Engineer: How does a binder grip a surface where positively charged lysine and arginine side chains sit among hydrophobic ones? That is the problem posed by this patch of strands and loops on HicA, a bacterial mRNA interferase.

The target sequence is: MTELPQANGREVIRALEKAEFFVKRHRGSHAVVVHKHDLMRRAIVPVHGSKDVKPGTLRAILRGAHLTVKEFKELLR

The starting nanobody is: QLQLVESGGGLVQAGGSMRLSCAASRNIDDFITGWHRQAPGKQRELVAKIDDDGTYYADSVKGRFTISRDNTKNTVYLQMNSLKVEDTAVYYCAALDEDTLDLYWGQGTQVTVSS

In silico complex, binder last:
């Protein structure tokens, strides 16, 4: 069973960038990230310093990005 | 709400050209706009996109297809040259709202390339 990792917003964005997402724009403390090759893959990532993204928010980010928890954990390394 | 209406599809011989149009119901300046296509039995794939920051093309169409946008007409175009049989698909206009992440689709237009 793959457990959801802890990650702050910058770590989430870095992982998404490894998966060919990019930050399209920032809205205050949130980053809008979009996949370079698939407009259906996108998410909004809260960035609050070193604070971890809440688990429910992280699950929603992964769902919008079409990433499994396993894939995401590999990208965090 | 945003409505997208494609036009310009049809039958064309390999090596031929075709221009697709996508008319939006309102201003698209703050949208990432583009074209996806879906061939029978395959997943929908991005063909080209355009926004204020630039353009992108899938490797399979680089050098043959050109995307452009006329913001005064709220219209996105796809010029398709040197068409191949493997370009046969339903082509969908798409617009992604950069603020809300709402994704809008047109109805699709069939492009058929015969050898």

Analyst: Every structure here, like every gain, loss or unchanged result, is computed rather than measured. Numbering runs sequentially along each chain, not by an antibody scheme, and all changes are in the nanobody.

Engineer: Tyr56 in CDR2 rests against target His37 and hydrogen-bonds to it. What does Tyr56Phe do?

Analyst: It is predicted to be tolerated, but the starting design remains the current lead. Phenylalanine keeps the packing and loses the hydrogen bond, while binder Asp99 gains a backbone hydrogen bond to target Arg27. The tyrosine hydroxyl appears dispensable.

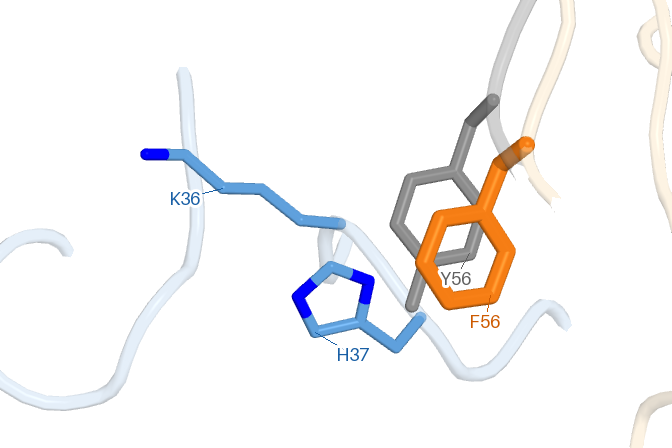
Tyr56Phe is shown with the old side chain in gray, the new one in orange, and target Lys36 and His37 in blue. Each close-up shows one of several predicted models, with close polar atoms joined by dashes; some don't hold up in repeat predictions, and the text doesn't count them.

Engineer: What about Ile32Arg, Tyr56Gln, Ala94Val and Leu101Val together?

Analyst: Ile32 in CDR1 touches target Lys24, Val34 and Leu39, and Tyr56 meets target His37. In CDR3, Ala94 grazes target Leu39, while Leu101 lies against target Val32, Arg42, Ala43 and Ile44, with a backbone hydrogen bond to that arginine. The variant ranks about level and is not kept.

Arg32 trades target Lys24 for a hydrogen bond to the backbone of target His35. Gln56 and Val94 preserve the old contacts, and Val101 loses target Val32 and Ala43. Elsewhere, a salt bridge forms between Asp30 and target Arg25, and one between Asp51 and target Lys24 breaks. Gains and losses may cancel.

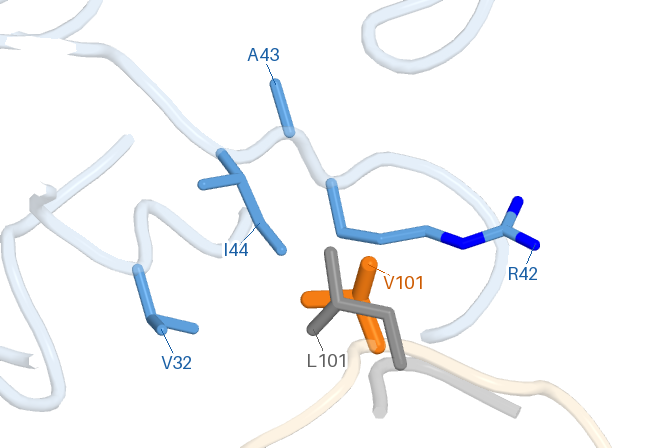
Leu101Val is shown with target Val32, Arg42, Ala43 and Ile44.

Engineer: Suppose two of those packing residues stay hydrophobic, with Ile32Val and Leu101Phe?

Analyst: Predicted affinity decreases sharply, and no reliable binding pose emerges. The ring may crowd the target strands, or valine may leave a gap, but the effects cannot be separated.

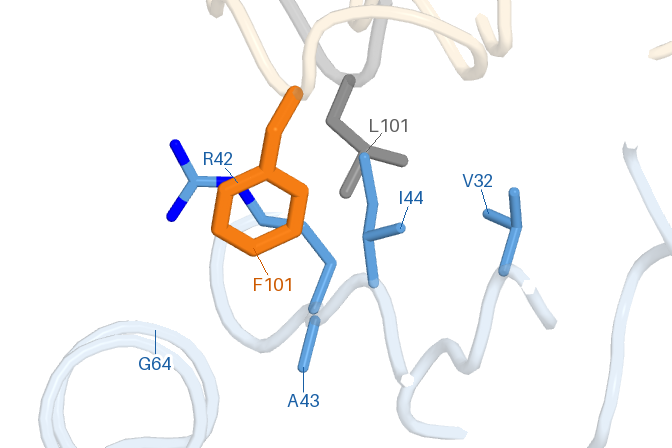
Leu101Phe is shown among target Val32, Arg42, Ala43, Ile44 and Gly64.

Engineer: Asp97 in CDR3 makes no lasting contact with the target. How does Asp97Asn fare?

Analyst: The ranking is essentially unchanged, so the current lead stays. Asparagine makes no lasting contact either, suggesting that this charge matters little to the interface.

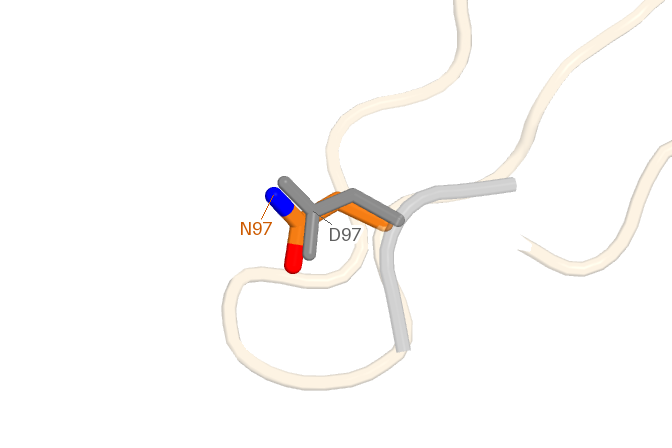
Asp97Asn is shown with no target residue near enough to draw.

Engineer: What happens with Asp51Leu, Asp53Thr, Tyr56Met and Asp99Lys?

Analyst: Asp51 and Asp53 in CDR2 form salt bridges with target Lys24, Tyr56 contacts target His37, and Asp99 in CDR3 pairs with target Arg25 and Arg27. The variant ranks lower, and its placement is uncertain. Removing acids and bringing a lysine toward a positive patch is a plausible cause, though no single change can be blamed.

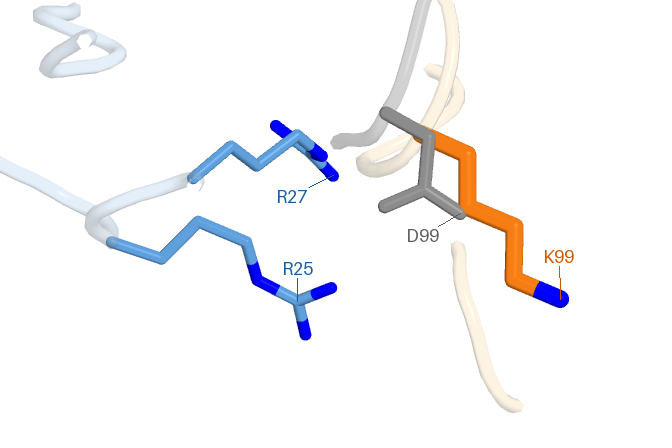
Asp99Lys, laid onto the earlier design's pose, is shown with target Arg25 and Arg27.

Engineer: Lys49 in CDR2 only brushes target Phe22, Lys36 and Leu39. What if Lys49Asp accompanies Asp99Trp, at the position facing the two arginines?

Analyst: The pair is expected to hurt, and it yields no trustworthy pose. Tryptophan cannot replace the salt bridges of Asp99, which may explain the loss, but the charge reversal at position 49 could also contribute.

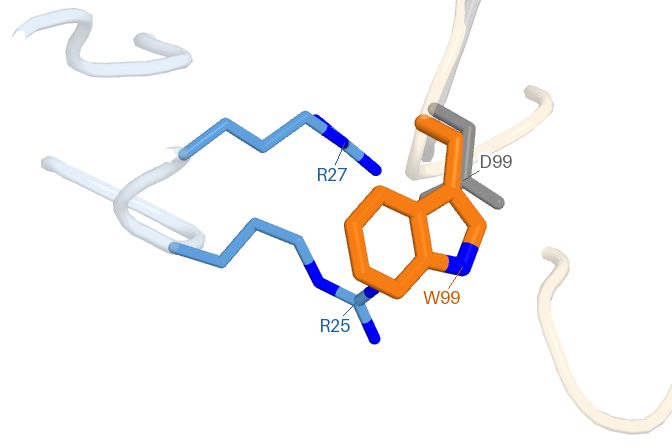
Asp99Trp is overlaid on the earlier design's pose beside target Arg25 and Arg27.

Engineer: Leu103 in CDR3 nestles against target Leu39, Met40 and Arg42. What does Leu103Asp do alone?

Analyst: It is predicted to be severely damaging, with no dependable pose. Although an arginine is nearby, the leucine probably serves to cover nonpolar surface. Aspartate would cover less of it and be costly to strip of water.

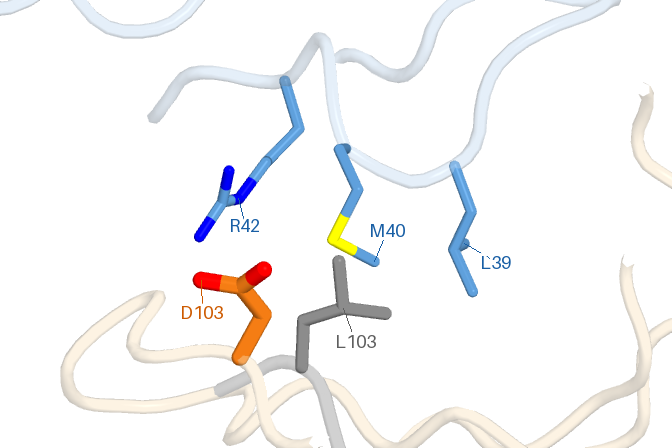
Leu103Asp is shown with target Leu39, Met40 and Arg42.

Engineer: How about Asp30Gly, Phe31Tyr and Thr33Val in CDR1, along with Tyr56Gly?

Analyst: Asp30 just reaches target Arg25, Phe31 and Thr33 have no stable target contacts, and Tyr56 holds target His37. Predicted affinity increases, and this variant becomes the current lead.

None of the new residues touches the target steadily, but the framework gains contacts. Binder His36 hydrogen-bonds to the backbone of target Leu39. Binder Leu46 packs against that same leucine and forms a backbone-to-backbone hydrogen bond with target His37. Removing the tyrosine ring may let this target loop settle against the framework, although the credit belongs to the changes as a group.

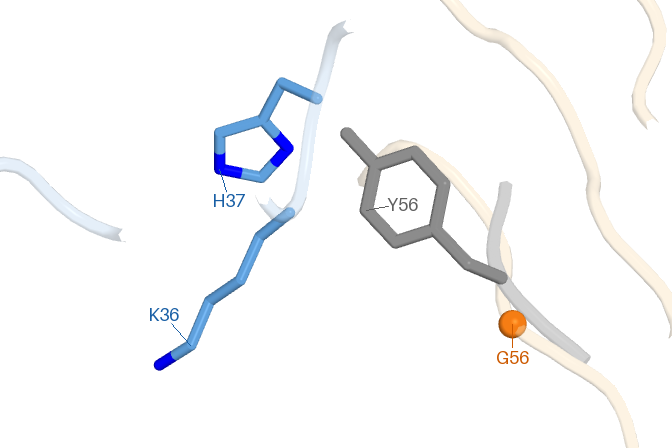
Tyr56Gly is shown beside target Lys36 and His37.

Engineer: From that lead, what do Asp51Tyr and Leu103Val do?

Analyst: Asp51 pairs with target Lys24, and Leu103 covers target Leu39, Met40 and Arg42. The variant ranks far lower and cannot be placed with confidence. It probably gives up both a salt bridge and some hydrophobic reach, since valine is shorter than leucine.

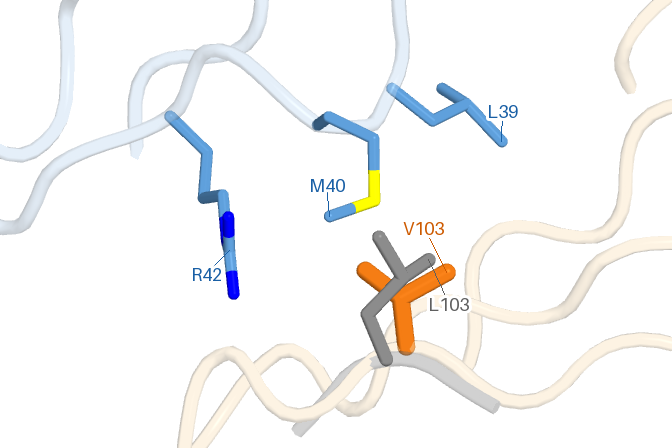
Leu103Val is shown with target Leu39, Met40 and Arg42.

Engineer: And Ile32Thr, Asp99Gln, Leu101Asp and Leu103Gln?

Analyst: In the current lead, Ile32 touches target Lys24, Val34 and Leu39, and Asp99 pairs with target Arg25. The two leucines together cover target Leu39, Met40, Arg42, Ala43 and Ile44. This set is expected to hurt badly. There is no reliable pose to inspect, but making three hydrophobic contact residues polar likely removes much of the packing.

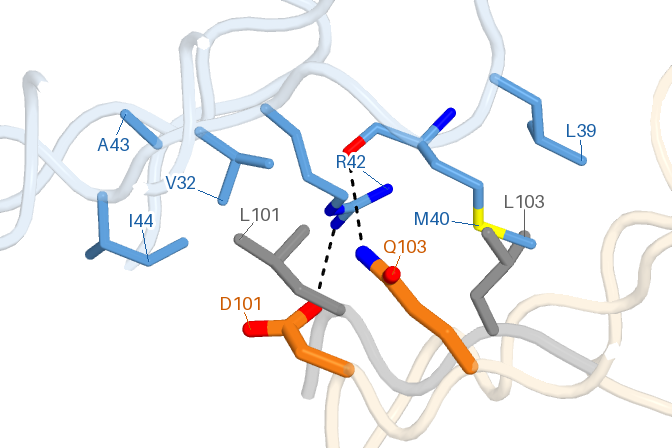
Leu101Asp and Leu103Gln are shown with target Val32, Leu39, Met40, Arg42, Ala43 and Ile44.

Engineer: Ile28 in CDR1 has no steady partner on the target, while Leu101 lies along target Arg42, Ala43 and Ile44. What comes of Ile28Thr with Leu101Ile?

Analyst: The pair is predicted to be advantageous and is carried forward into the current lead. Thr28 stays out of contact, and Ile101 keeps the same partners, including the backbone hydrogen bond to target Arg42. The contacts therefore don't explain the gain. Isoleucine branches near the backbone and favors extended conformations, which might suit binding along a strand, but Thr28 could matter too.

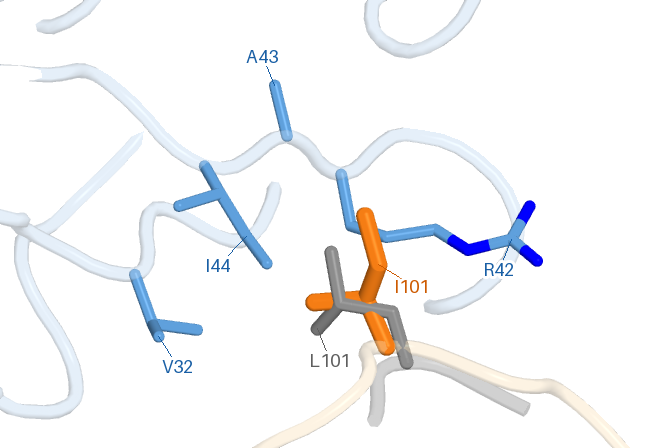
Leu101Ile is shown against target Val32, Arg42, Ala43 and Ile44.

Engineer: What about Ile32Trp, Asp53Glu, Leu96Phe and Asp99Glu?

Analyst: Ile32 still meets target Lys24, Val34 and Leu39, and Leu96 in CDR3 sits against target Val34 and Arg42. Asp53 pairs with target Lys24, and Asp99 now with target Arg27. Predicted affinity decreases steeply, and the pose is unresolved. The charges are preserved but every side chain grows, so crowding is a reasonable guess, particularly around target Val34.

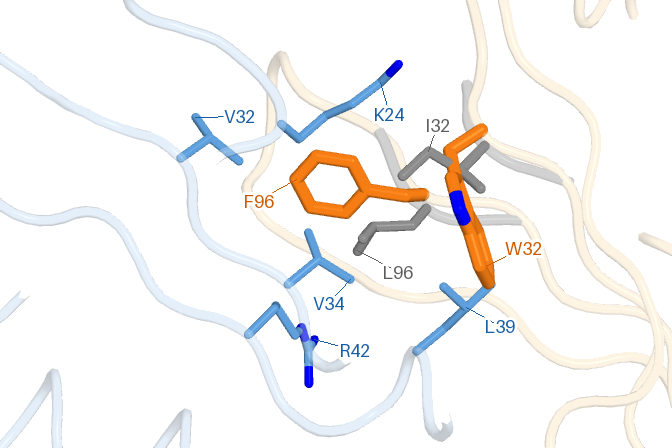
Leu96Phe and Ile32Trp, laid onto the earlier design's pose, are shown with target Lys24, Val32, Val34, Leu39 and Arg42.

Engineer: Within CDR3, how do Glu98Asp, Asp99Tyr, Ile101Glu and Leu103Phe fare?

Analyst: Glu98 leans on target Lys24 and forms salt bridges with it and target Arg25. Asp99 pairs with target Arg27, while Ile101 and Leu103 pack around target Arg42. The combination is predicted to be highly damaging, with no credible pose. A charge at the packing position 101 is one suspect, alongside the lost acid at 99 and the ring at 103.

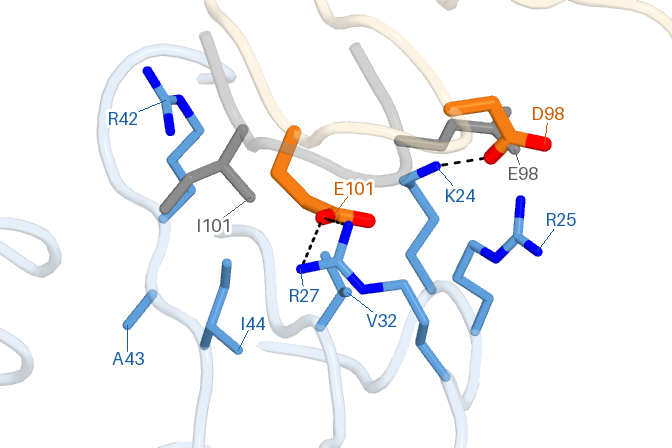
Ile101Glu and Glu98Asp are shown with target Lys24, Arg25, Arg27, Val32, Arg42, Ala43 and Ile44.

Engineer: What is predicted for Asp53Tyr, Leu96Gln, Glu98Tyr and Leu103Val?

Analyst: Both acids engage target Lys24, and Glu98 also reaches target Arg25. Between them, the leucines cover target Val34, Leu39, Met40 and Arg42. This variant ranks much lower, and its binding geometry is uncertain. Charge pairing and hydrophobic packing may be weakened together.

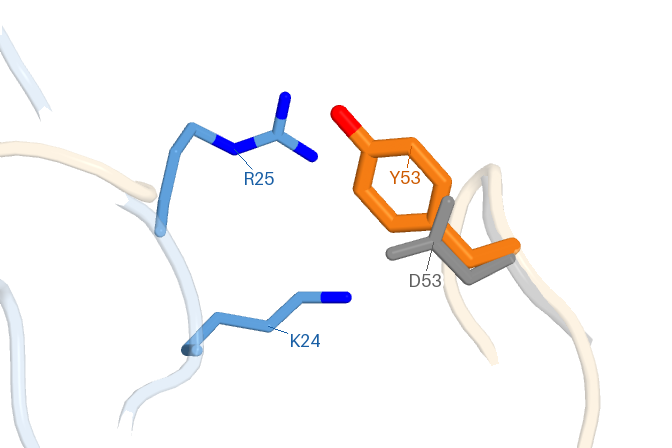
Asp53Tyr is superimposed on the earlier design's pose near target Lys24 and Arg25.

Engineer: What does Glu98Ala do alone, at the position that pairs with target Lys24 and Arg25?

Analyst: It is expected to help, and the variant becomes the current lead. Ala98 still touches target Lys24 but forms neither salt bridge, and binder Asp51 stops packing against that lysine. These losses don't explain an improvement. Perhaps, with other binder acids already serving this patch, the flexible glutamate costs more to dehydrate and hold still than its salt bridges return.

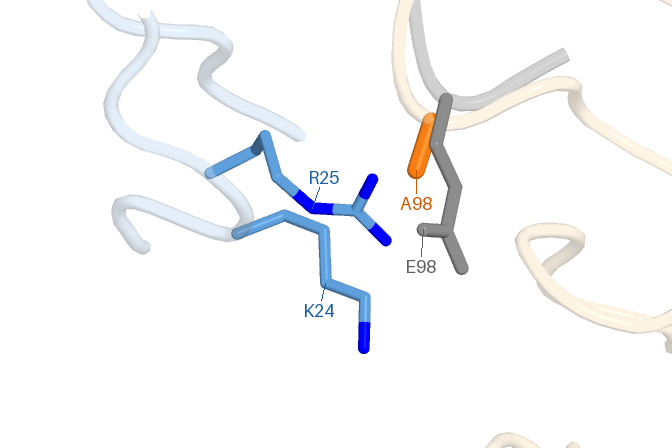
Glu98Ala is shown with target Lys24 and Arg25.

Engineer: Leu96 lies against target Val34 and Arg42. How does Leu96Arg compare?

Analyst: Predicted affinity decreases greatly, and no pose is convincing. The change probably puts a positive charge into a nonpolar contact, right beside the target's own arginine.

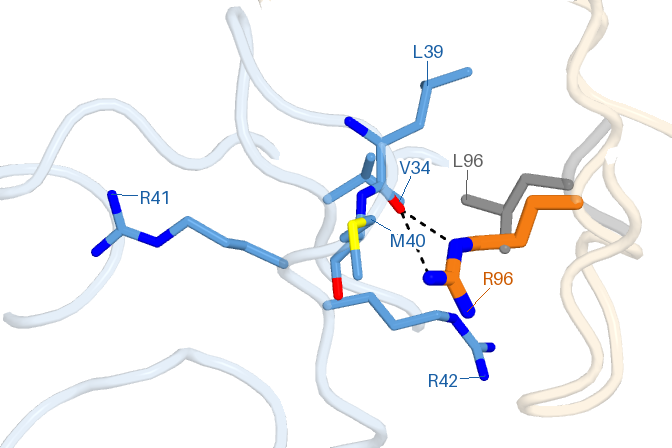
Leu96Arg is shown with target Val34, Leu39, Met40, Arg41 and Arg42.

Engineer: And Leu103Tyr, where the leucine touches target Leu39, Met40 and Arg42?

Analyst: It ranks lower and is not kept. Tyr103 retains target Met40 and Arg42 but loses target Leu39, and binder Ile32 loses target Val34. Binder Leu46 regains a backbone hydrogen bond with target His37, apparently without making up the difference. The larger ring may disturb the fit across the hydrophobic patch.

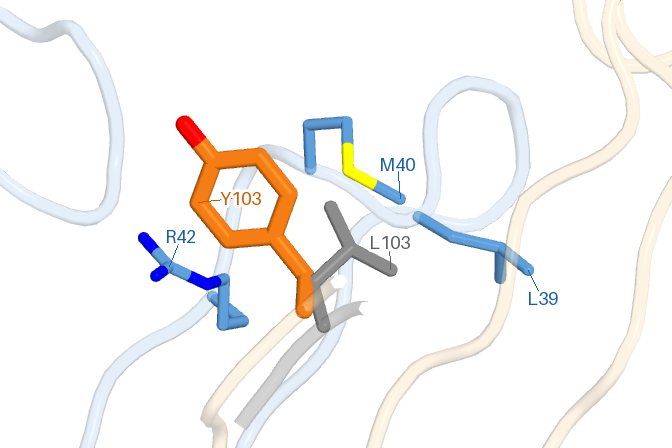
Leu103Tyr is shown beside target Leu39, Met40 and Arg42.

Engineer: Which design ranks highest overall?

Analyst: The one carrying Ile28Thr, Asp30Gly, Phe31Tyr, Thr33Val, Tyr56Gly, Glu98Ala and Leu101Ile. It ranks far higher than the start, and its interface is predicted with confidence.

Its sequence is: QLQLVESGGGLVQAGGSMRLSCAASRNTDGYIVGWHRQAPGKQRELVAKIDDDGTGYADSVKGRFTISRDNTKNTVYLQMNSLKVEDTAVYYCAALDADTIDLYWGQGTQVTVSS

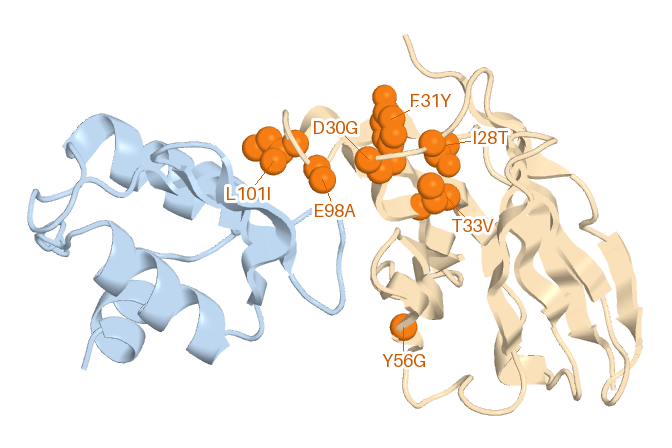
The whole final complex is shown with the target in pale blue, the binder in pale orange, and side chains that differ from the start as orange spheres.

Engineer: So what does this target want from a binder?

Analyst: The predictions favor medium-sized aliphatic side chains over the hydrophobic patch. Binder Ile32 and Leu96 share target Val34, Ile101 follows target Arg42 through Ile44 and adds a backbone hydrogen bond, and Leu103 covers target Leu39 and Met40. The binder's framework extends this surface, with His36, Leu46 and Trp105 against the target loop from His37 to Met40.

They also favor aspartates facing the positive patch. In the final model, binder Asp51, Asp52 and Asp53 pair with target Lys24, and Asp99 pairs with target Arg25 and Arg27. Not every polar contact is worth keeping, however: alanine ranks above glutamate at binder position 98, and the best design has only glycine at 56.

The clearest things to avoid, each supported by a single change, are arginine at binder position 96 and aspartate or tyrosine at 103. Aromatic rings at 32 or 101, acids at 101, and removal of the aspartates at 51, 53 or 99 also appear only in lower-ranking variants, but always with other changes, so those warnings are less certain.